# Interface mutations in a minibinder against the IS66 accessory protein TnpB

The starting design is a 71-residue minibinder that lays a strand and a helix against TnpB, an IS66 family insertion sequence element accessory protein from Coprobacillaceae.

Target sequence: MIINTDEIKNIYVAKQFCDMRKQIDDLALIVTSQFSMTVLDHSLFIFTNASRNRIKMLYYEANGFWLFTRRLENGKFKFKKHEESGVLMITPQQLNWLIEGCDDNEKG

Starting design: VKYKIFKFEFRPDSEDTSEELEEFERALDRVFDETGGRNSSSFRAVRSLFYYFAKNSPKKGDSITAEFYRA

A model of the two together, with the target as the first chain:
């Protein structure tokens, strides 16, 4: 299933891994301070840990923040490690590839 | 953020998640009670995000959490 993006502006993935103990205030600070972006534009910001067994997705809507977390019992999400700070803008199809086949590393 | 309003945790063991999704929608109704309800674009956006994550190949033992924090 592909995400319906009528209400979602863009999808961004953090290039660097982050500690999954970080909560909304910490993640929002990364967006504003490290990425120099706003959290308030109805874009989805996606973070993963070094083990890539968890993702957190930050989304501003309804005068508040939604935090979606998906945790794998086994396997890893298909995120690549990047050394630089910042984000990659991805398509809904690319998001499907990142979270669907946990052991597939052919995603580009 | 000032405080957490809502947390829903979902652990699908199969691809049929209809009952869990209905429970989540009832939880959403409570969150959006004062903001236009099920017809608002905000409700639809959040519902679409959760349905997407709930339906994309969940495996036994995995968990999906949705939390809302009012600013």
């Amino acid at each position: 299933m592909i995400i319906n993006t009528d209400e979602i502006k863009n999808i961004y993935v953090a290039k660097q891994f982050c500690d999954m103990r970080k909560q909304i205030d910490d993640l929002a600070l990364i967006v504003t301070s490290q990425f120099s972006m706003t959290v308030l534009d109805h874009s989805l910001f996606i973070f993963t840990n070094a083990s890539r067994n968890r993702i957190k997705m930050l989304y501003y809507e309804a005068n508040g923040f939604w935090l979606f977390t998906r945790r794998l019992e086994n396997g890893k999400f298909k995120f690549k490690k990047h050394e630089e700070s910042g984000v990659l803008m991805i398509t809904p199809q690319q998001l499907n590839w990142l979270i669907e086949g946990c052991d597939d590393n052919e995603k580009g | 953020v000032k405080y957490k309003i809502f947390k829903f945790e979902f652990r699908p063991d199969s691809e049929d998640t209809s009952e869990e999704l209905e429970e989540f929608e009832r939880a959403l109704d409570r969150v959006f009670d004062e903001t236009g309800g099920r017809n608002s674009s905000s409700f639809r956006a959040v519902r679409s995000l959760f349905y997407y994550f709930a339906k994309n190949s969940p495996k036994k033992g995995d968990s999906i959490t949705a939390e809302f924090y009012r600013a």

The binder's second strand pairs with the target strand spanning Phe65 to Arg71. Its second helix covers a hydrophobic face that includes target Tyr59, Trp66 and Phe68. All structures and binding effects are computed rather than measured, and may be mistaken.

Residues belong to the binder unless marked as the target's. Each variant is made from the running best, initially the starting design, and its mutations carry forward only if predicted binding improves.

## The pairing strand, loops and hydrophobic face

The first variant combines Phe32Leu, Ile64Pro and Glu67Gln. Phe32 in the first helix touches target Ala62 and Trp66; on the strand, Ile64 meets target Arg70 and Glu67 pairs with target Leu67. The set is predicted to weaken binding greatly, and no reliable pose emerges. Proline, lacking a backbone NH, probably disrupts the strand, although its effect is not isolated.

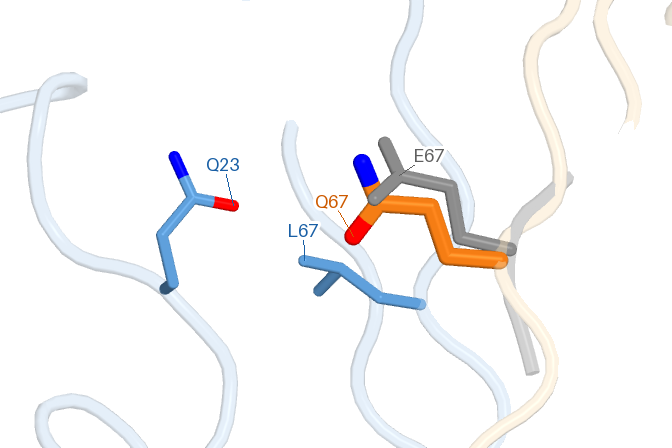
Glu67Gln near target Gln23 and Leu67, with the old side chain gray, the new one orange and target residues blue. These views use one predicted model apiece and draw its polar contacts as dashes; some don't hold up in repeat predictions, and the text doesn't count them.

Phe53Leu, Asp62Ser and Ala71Leu come next. Helical Phe53 contacts target Met57 and Ile99, loop residue Asp62 forms a salt bridge with target Arg70, and Ala71 pairs with target Asn63. Predicted binding is essentially unchanged. Leu53 touches target Met57 and Phe68, while Leu71 adds packing on target Tyr60 and Phe65, perhaps offsetting the lost bridge.

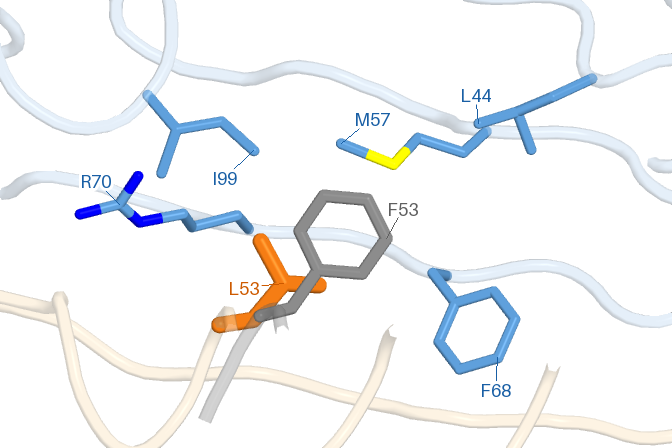
Phe53Leu among target Met57, Phe68 and Ile99.

Arg11Glu reverses a positive loop charge near target Arg71. It is computed to be neutral. Glu11 finds no steady partner, suggesting that the original repulsion matters little.

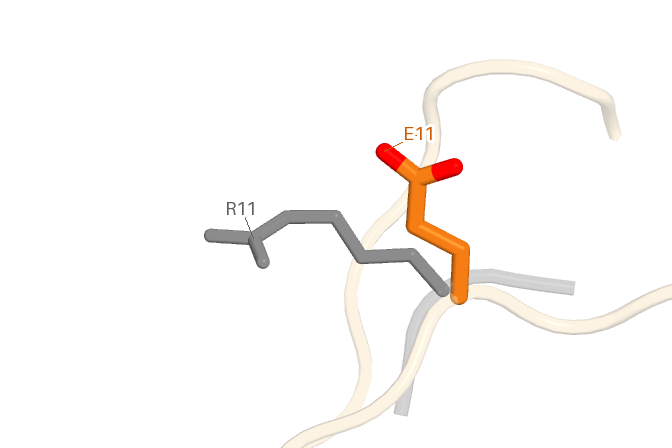
Arg11Glu, with no target residue close enough to draw.

Ser63Gly, Ile64Val and Glu67Asp shorten strand residues that contact target Arg71, Arg70 and Leu67, respectively. The prediction hardly moves. Position 63 loses its side-chain hydrogen bond, but backbone pairing survives and apparently suffices.

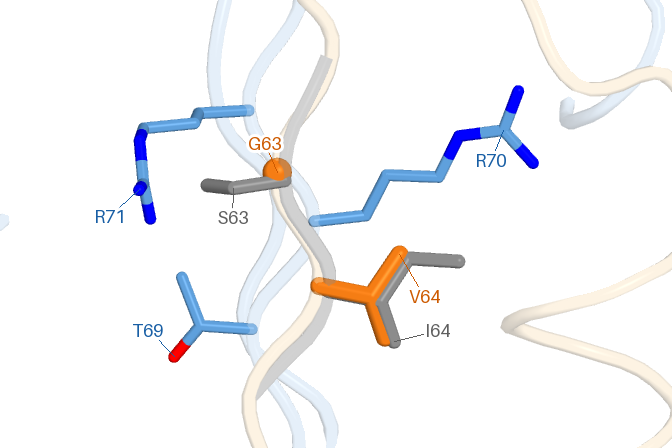
Ser63Gly and Ile64Val beside target Thr69, Arg70 and Arg71.

Ser41Ala, Leu49Met and Phe53Tyr alter the second helix. Ser41 grazes target Glu7, Leu49 sits among target Ile8, Leu44, Tyr59 and Phe68, and Phe53 meets target Met57 and Ile99. Together they are computed to be unfavorable. Ala41 packs against target Glu7 and Tyr53 keeps both partners, but Met49 loses target Tyr59. Poorer fit at 49 or the added hydroxyl at 53 could be responsible.

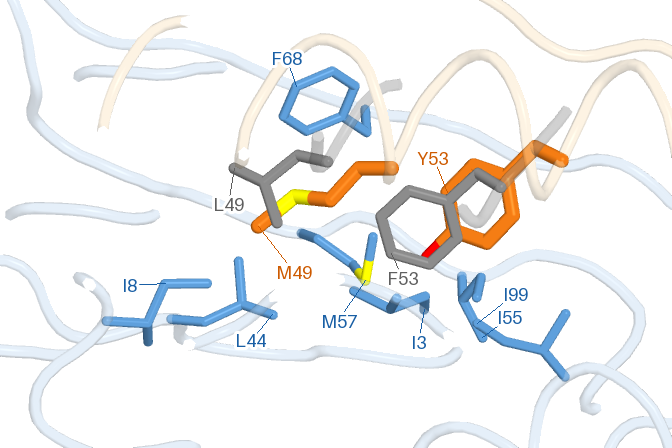
Leu49Met and Phe53Tyr near target Ile8, Leu44, Met57 and Ile99.

Leu49Thr changes the same pocket residue, alongside Thr65Ile and Phe68Trp on the strand. Thr65 pairs with target Thr69, and Phe68 lies over target Gly64 to Trp66. The variant is predicted to weaken binding. Pairing persists and Trp68 hydrogen-bonds to the target Glu61 backbone, but Thr49 touches only target Phe68. Threonine is probably too small and polar here.

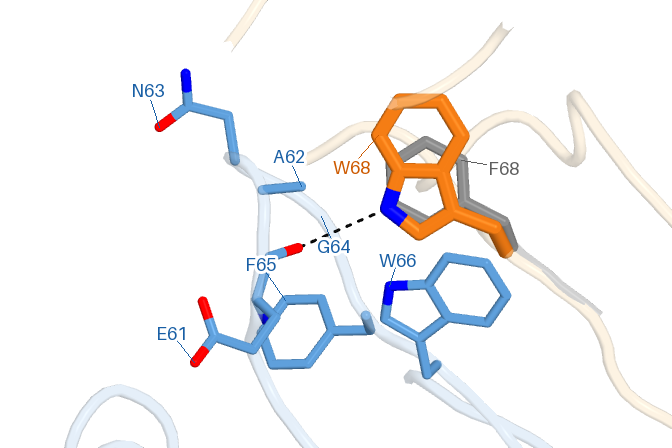
Phe68Trp beside target Glu61, Ala62, Gly64 and Trp66.

Pro58Arg replaces a loop residue that skims target Arg70. Computed binding stays level. Arg58 makes no lasting contact, so the position seems peripheral.

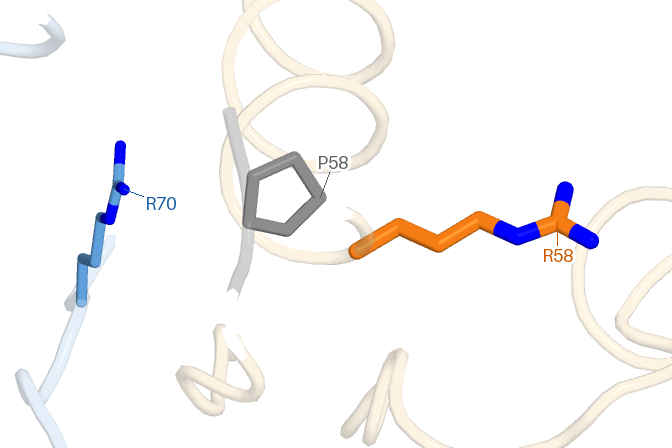
Pro58Arg near target Arg70.

Asp62Ala replaces the aspartate that bridges to target Arg70 and contacts target Leu72 and Glu73. No appreciable change is predicted. Ala62 only brushes the target, implying that the bridge is dispensable.

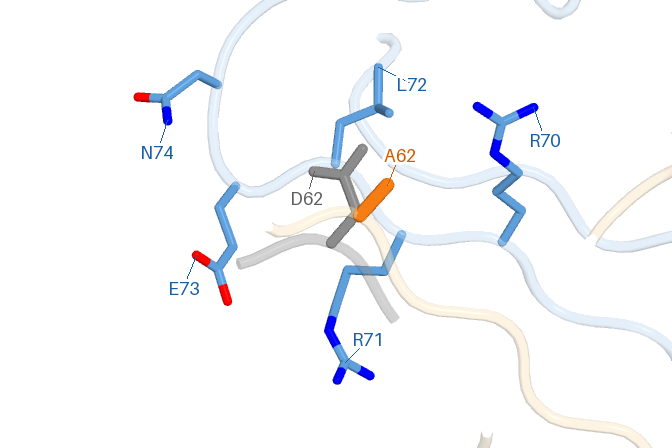
Asp62Ala beside target Arg70 through Asn74.

Asp62Ala then recurs with Leu28Val and Phe50His, at helical positions touching target Trp66 and Phe68, respectively. This combination is computed to be unfavorable. Val28 keeps its contact, whereas the more polar His50 does not. Since Asp62Ala alone is neutral, the helical mutations, especially Phe50His, are the likelier cause.

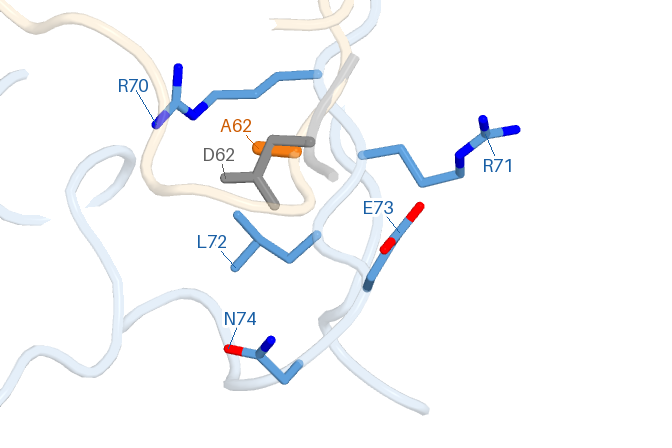
Asp62Ala in this variant, near target Arg70, Leu72 and Glu73.

## The second helix and the strand beside it

Tyr52Ser accompanies Lys59Arg and Thr65Ile. Helical Tyr52 covers target Met1 to Ile3, Leu95 and Asn96, loop residue Lys59 grazes target Cys102, and Thr65 pairs with target Thr69. The predicted effect is neutral. Ser52 touches only target Ile3, while Arg59 hydrogen-bonds to the target Cys102 backbone, possibly compensating despite approaching target Arg70.

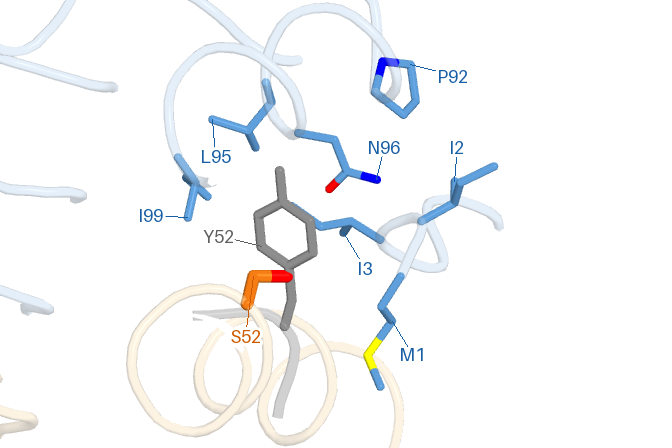
Tyr52Ser near target Met1, Ile3, Leu95 and Asn96.

Val46Ile enlarges a helical residue resting on target Glu61 and Trp66. Modelled binding is much the same. Ile46 also reaches target Tyr59 and Phe68, so the contacts do not explain the absence of a gain.

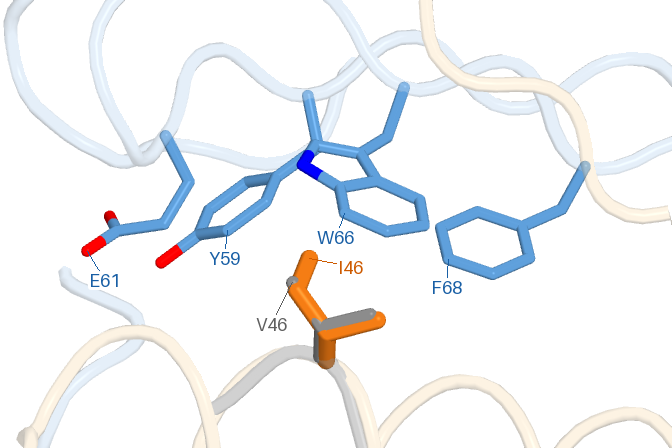
Val46Ile among target Tyr59, Glu61, Trp66 and Phe68.

Glu67His changes the strand residue paired with target Leu67. It too is computed to be neutral. His67 retains the pairing, which presumably depends little on the side chain.

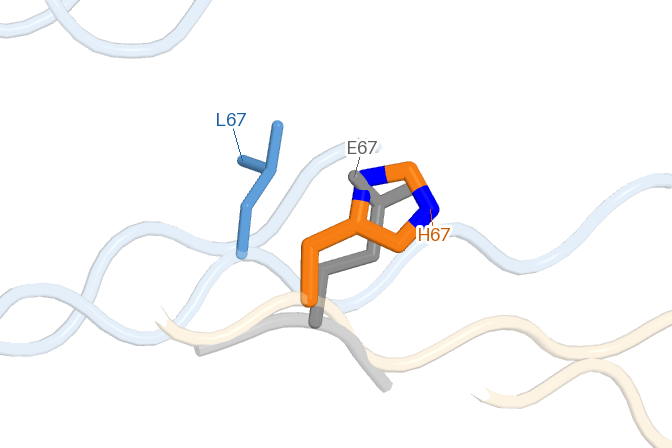
Glu67His opposite target Leu67.

Ser63Thr adds a methyl group to a strand residue that hydrogen-bonds to target Arg71 through both backbone and side chain. It is predicted to strengthen binding and joins the running best. Thr63 keeps both bonds and packs against that arginine; elsewhere, Lys2 gains a salt bridge with target Asp25. Threonine's β-branching likely steadies the strand while preserving the hydroxyl.

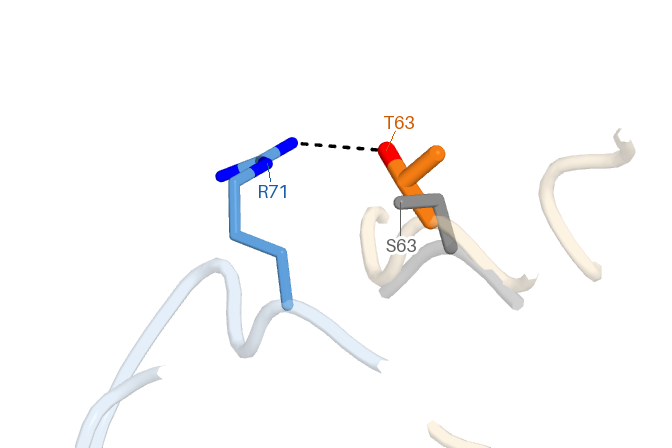
Ser63Thr beside target Arg71.

On this background, Ile64Leu reshapes the side chain lying against target Arg70. Predicted binding holds steady. Leu64 keeps the contact, as valine does, suggesting a loose requirement for aliphatic shape.

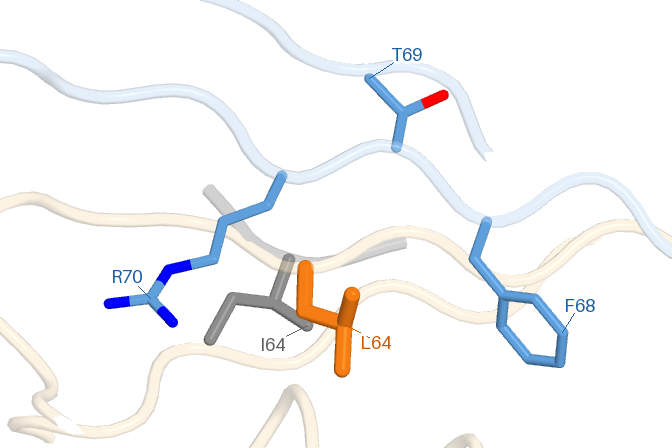
Ile64Leu near target Phe68, Thr69 and Arg70.

Lys2Ile, Phe53Asp and Pro58Glu follow. In the running best, first-strand Lys2 bridges to target Asp25, Phe53 nestles against target Ile55, Met57 and Phe68 to Arg70, and Pro58 skims target Arg70. The computed effect is unfavorable. Ile2 packs against target Ile24 and Phe65 without the bridge, Glu58 has no steady partner, and Asp53 trades its packing for a salt bridge with target Arg70. That charge pair probably cannot replace hydrophobic burial.

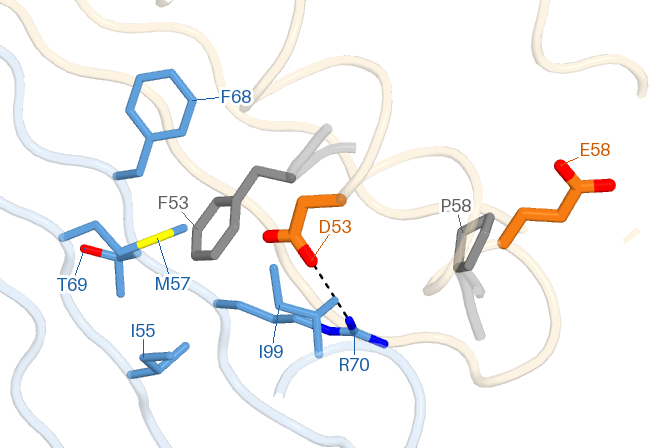
Phe53Asp and Pro58Glu with target Ile55, Met57, Phe68 and Arg70.

Another variant combines Ala45Lys, Glu67Leu and Arg70Lys. Helical Ala45 touches target Glu7 and Tyr59, Glu67 pairs with target Leu67, and binder Arg70 brushes target Ala62 to Gly64. Binding is predicted to stay about the same. Lys45 loses target Tyr59, Leu67 adds packing against its partner, and Lys70 remains marginal, so small effects may cancel.

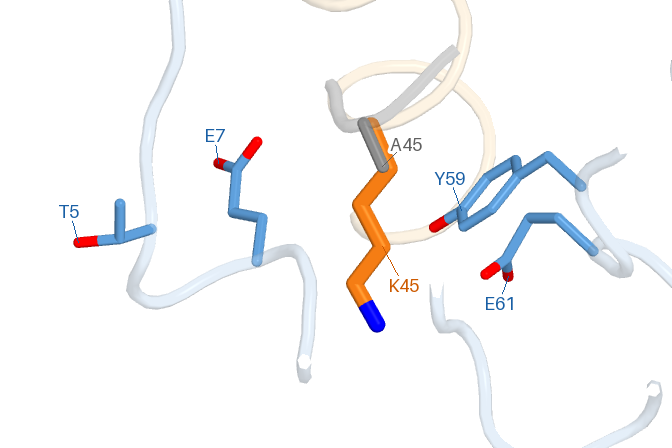
Ala45Lys near target Glu7, Tyr59 and Glu61.

Leu49Ile, Tyr52Ser and Lys55Arg all lie on the second helix. Leu49 fills its hydrophobic pocket, Tyr52 spans the target's N-terminus and target Leu95 and Ile99, and Lys55 touches target Met1. The trio is computed to be favorable and is carried forward. Ile49 retains target Ile8, Leu44, Tyr59 and Phe68. Ser52 hydrogen-bonds to target Asn96 and the target Met1 backbone, and Arg55 still touches that methionine. Phe43 gains contact with target Trp66, and Val46 with target Tyr59. The helix may seat better overall, but no single mutation can be credited.

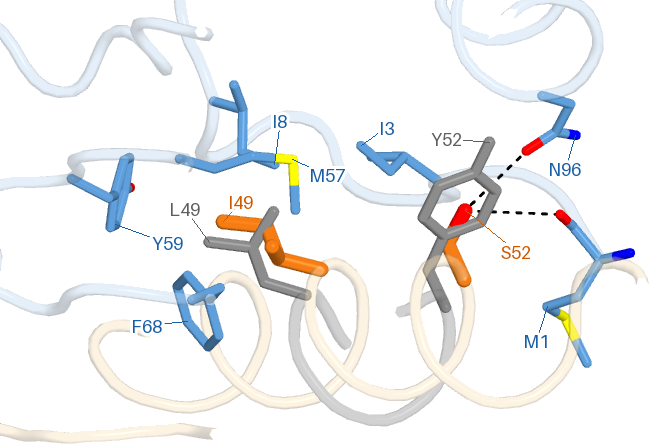
Tyr52Ser and Leu49Ile among target Met1, Ile8, Tyr59, Phe68 and Asn96.

## The whole interface

The best design overall carries Leu49Ile, Tyr52Ser, Lys55Arg and Ser63Thr, which together are predicted to strengthen binding greatly over the start.

Final design: VKYKIFKFEFRPDSEDTSEELEEFERALDRVFDETGGRNSSSFRAVRSIFYSFARNSPKKGDTITAEFYRA

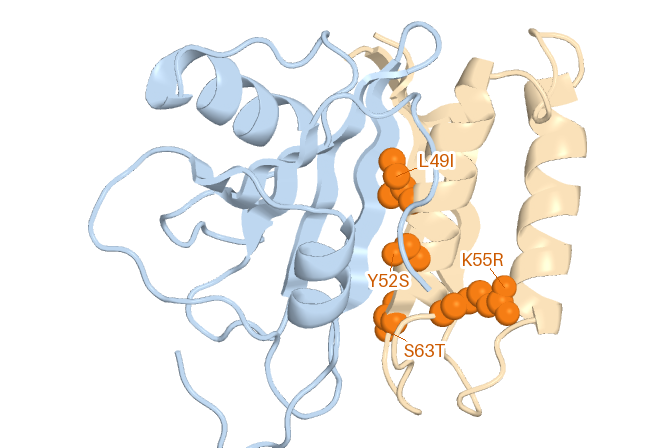
The final complex, with the target pale blue, the binder pale orange and side chains that differ from the start as orange spheres.

The predictions favor an unbroken binder strand from position 63 to 69, with threonine at 63 opposite target Arg71 and an aliphatic residue at 64. They also favor a hydrophobic helix face: isoleucine or leucine at 49, phenylalanine at 50, and phenylalanine or leucine at 53. Serine at 52 suits the target's N-terminal rim in company with Ile49 and Arg55, while positions 11, 62 and 67 tolerate substitution.

The main things to avoid, judging from variants with several mutations each, are proline in the pairing strand, methionine or threonine at 49, and more polar or charged side chains at 50 and 53.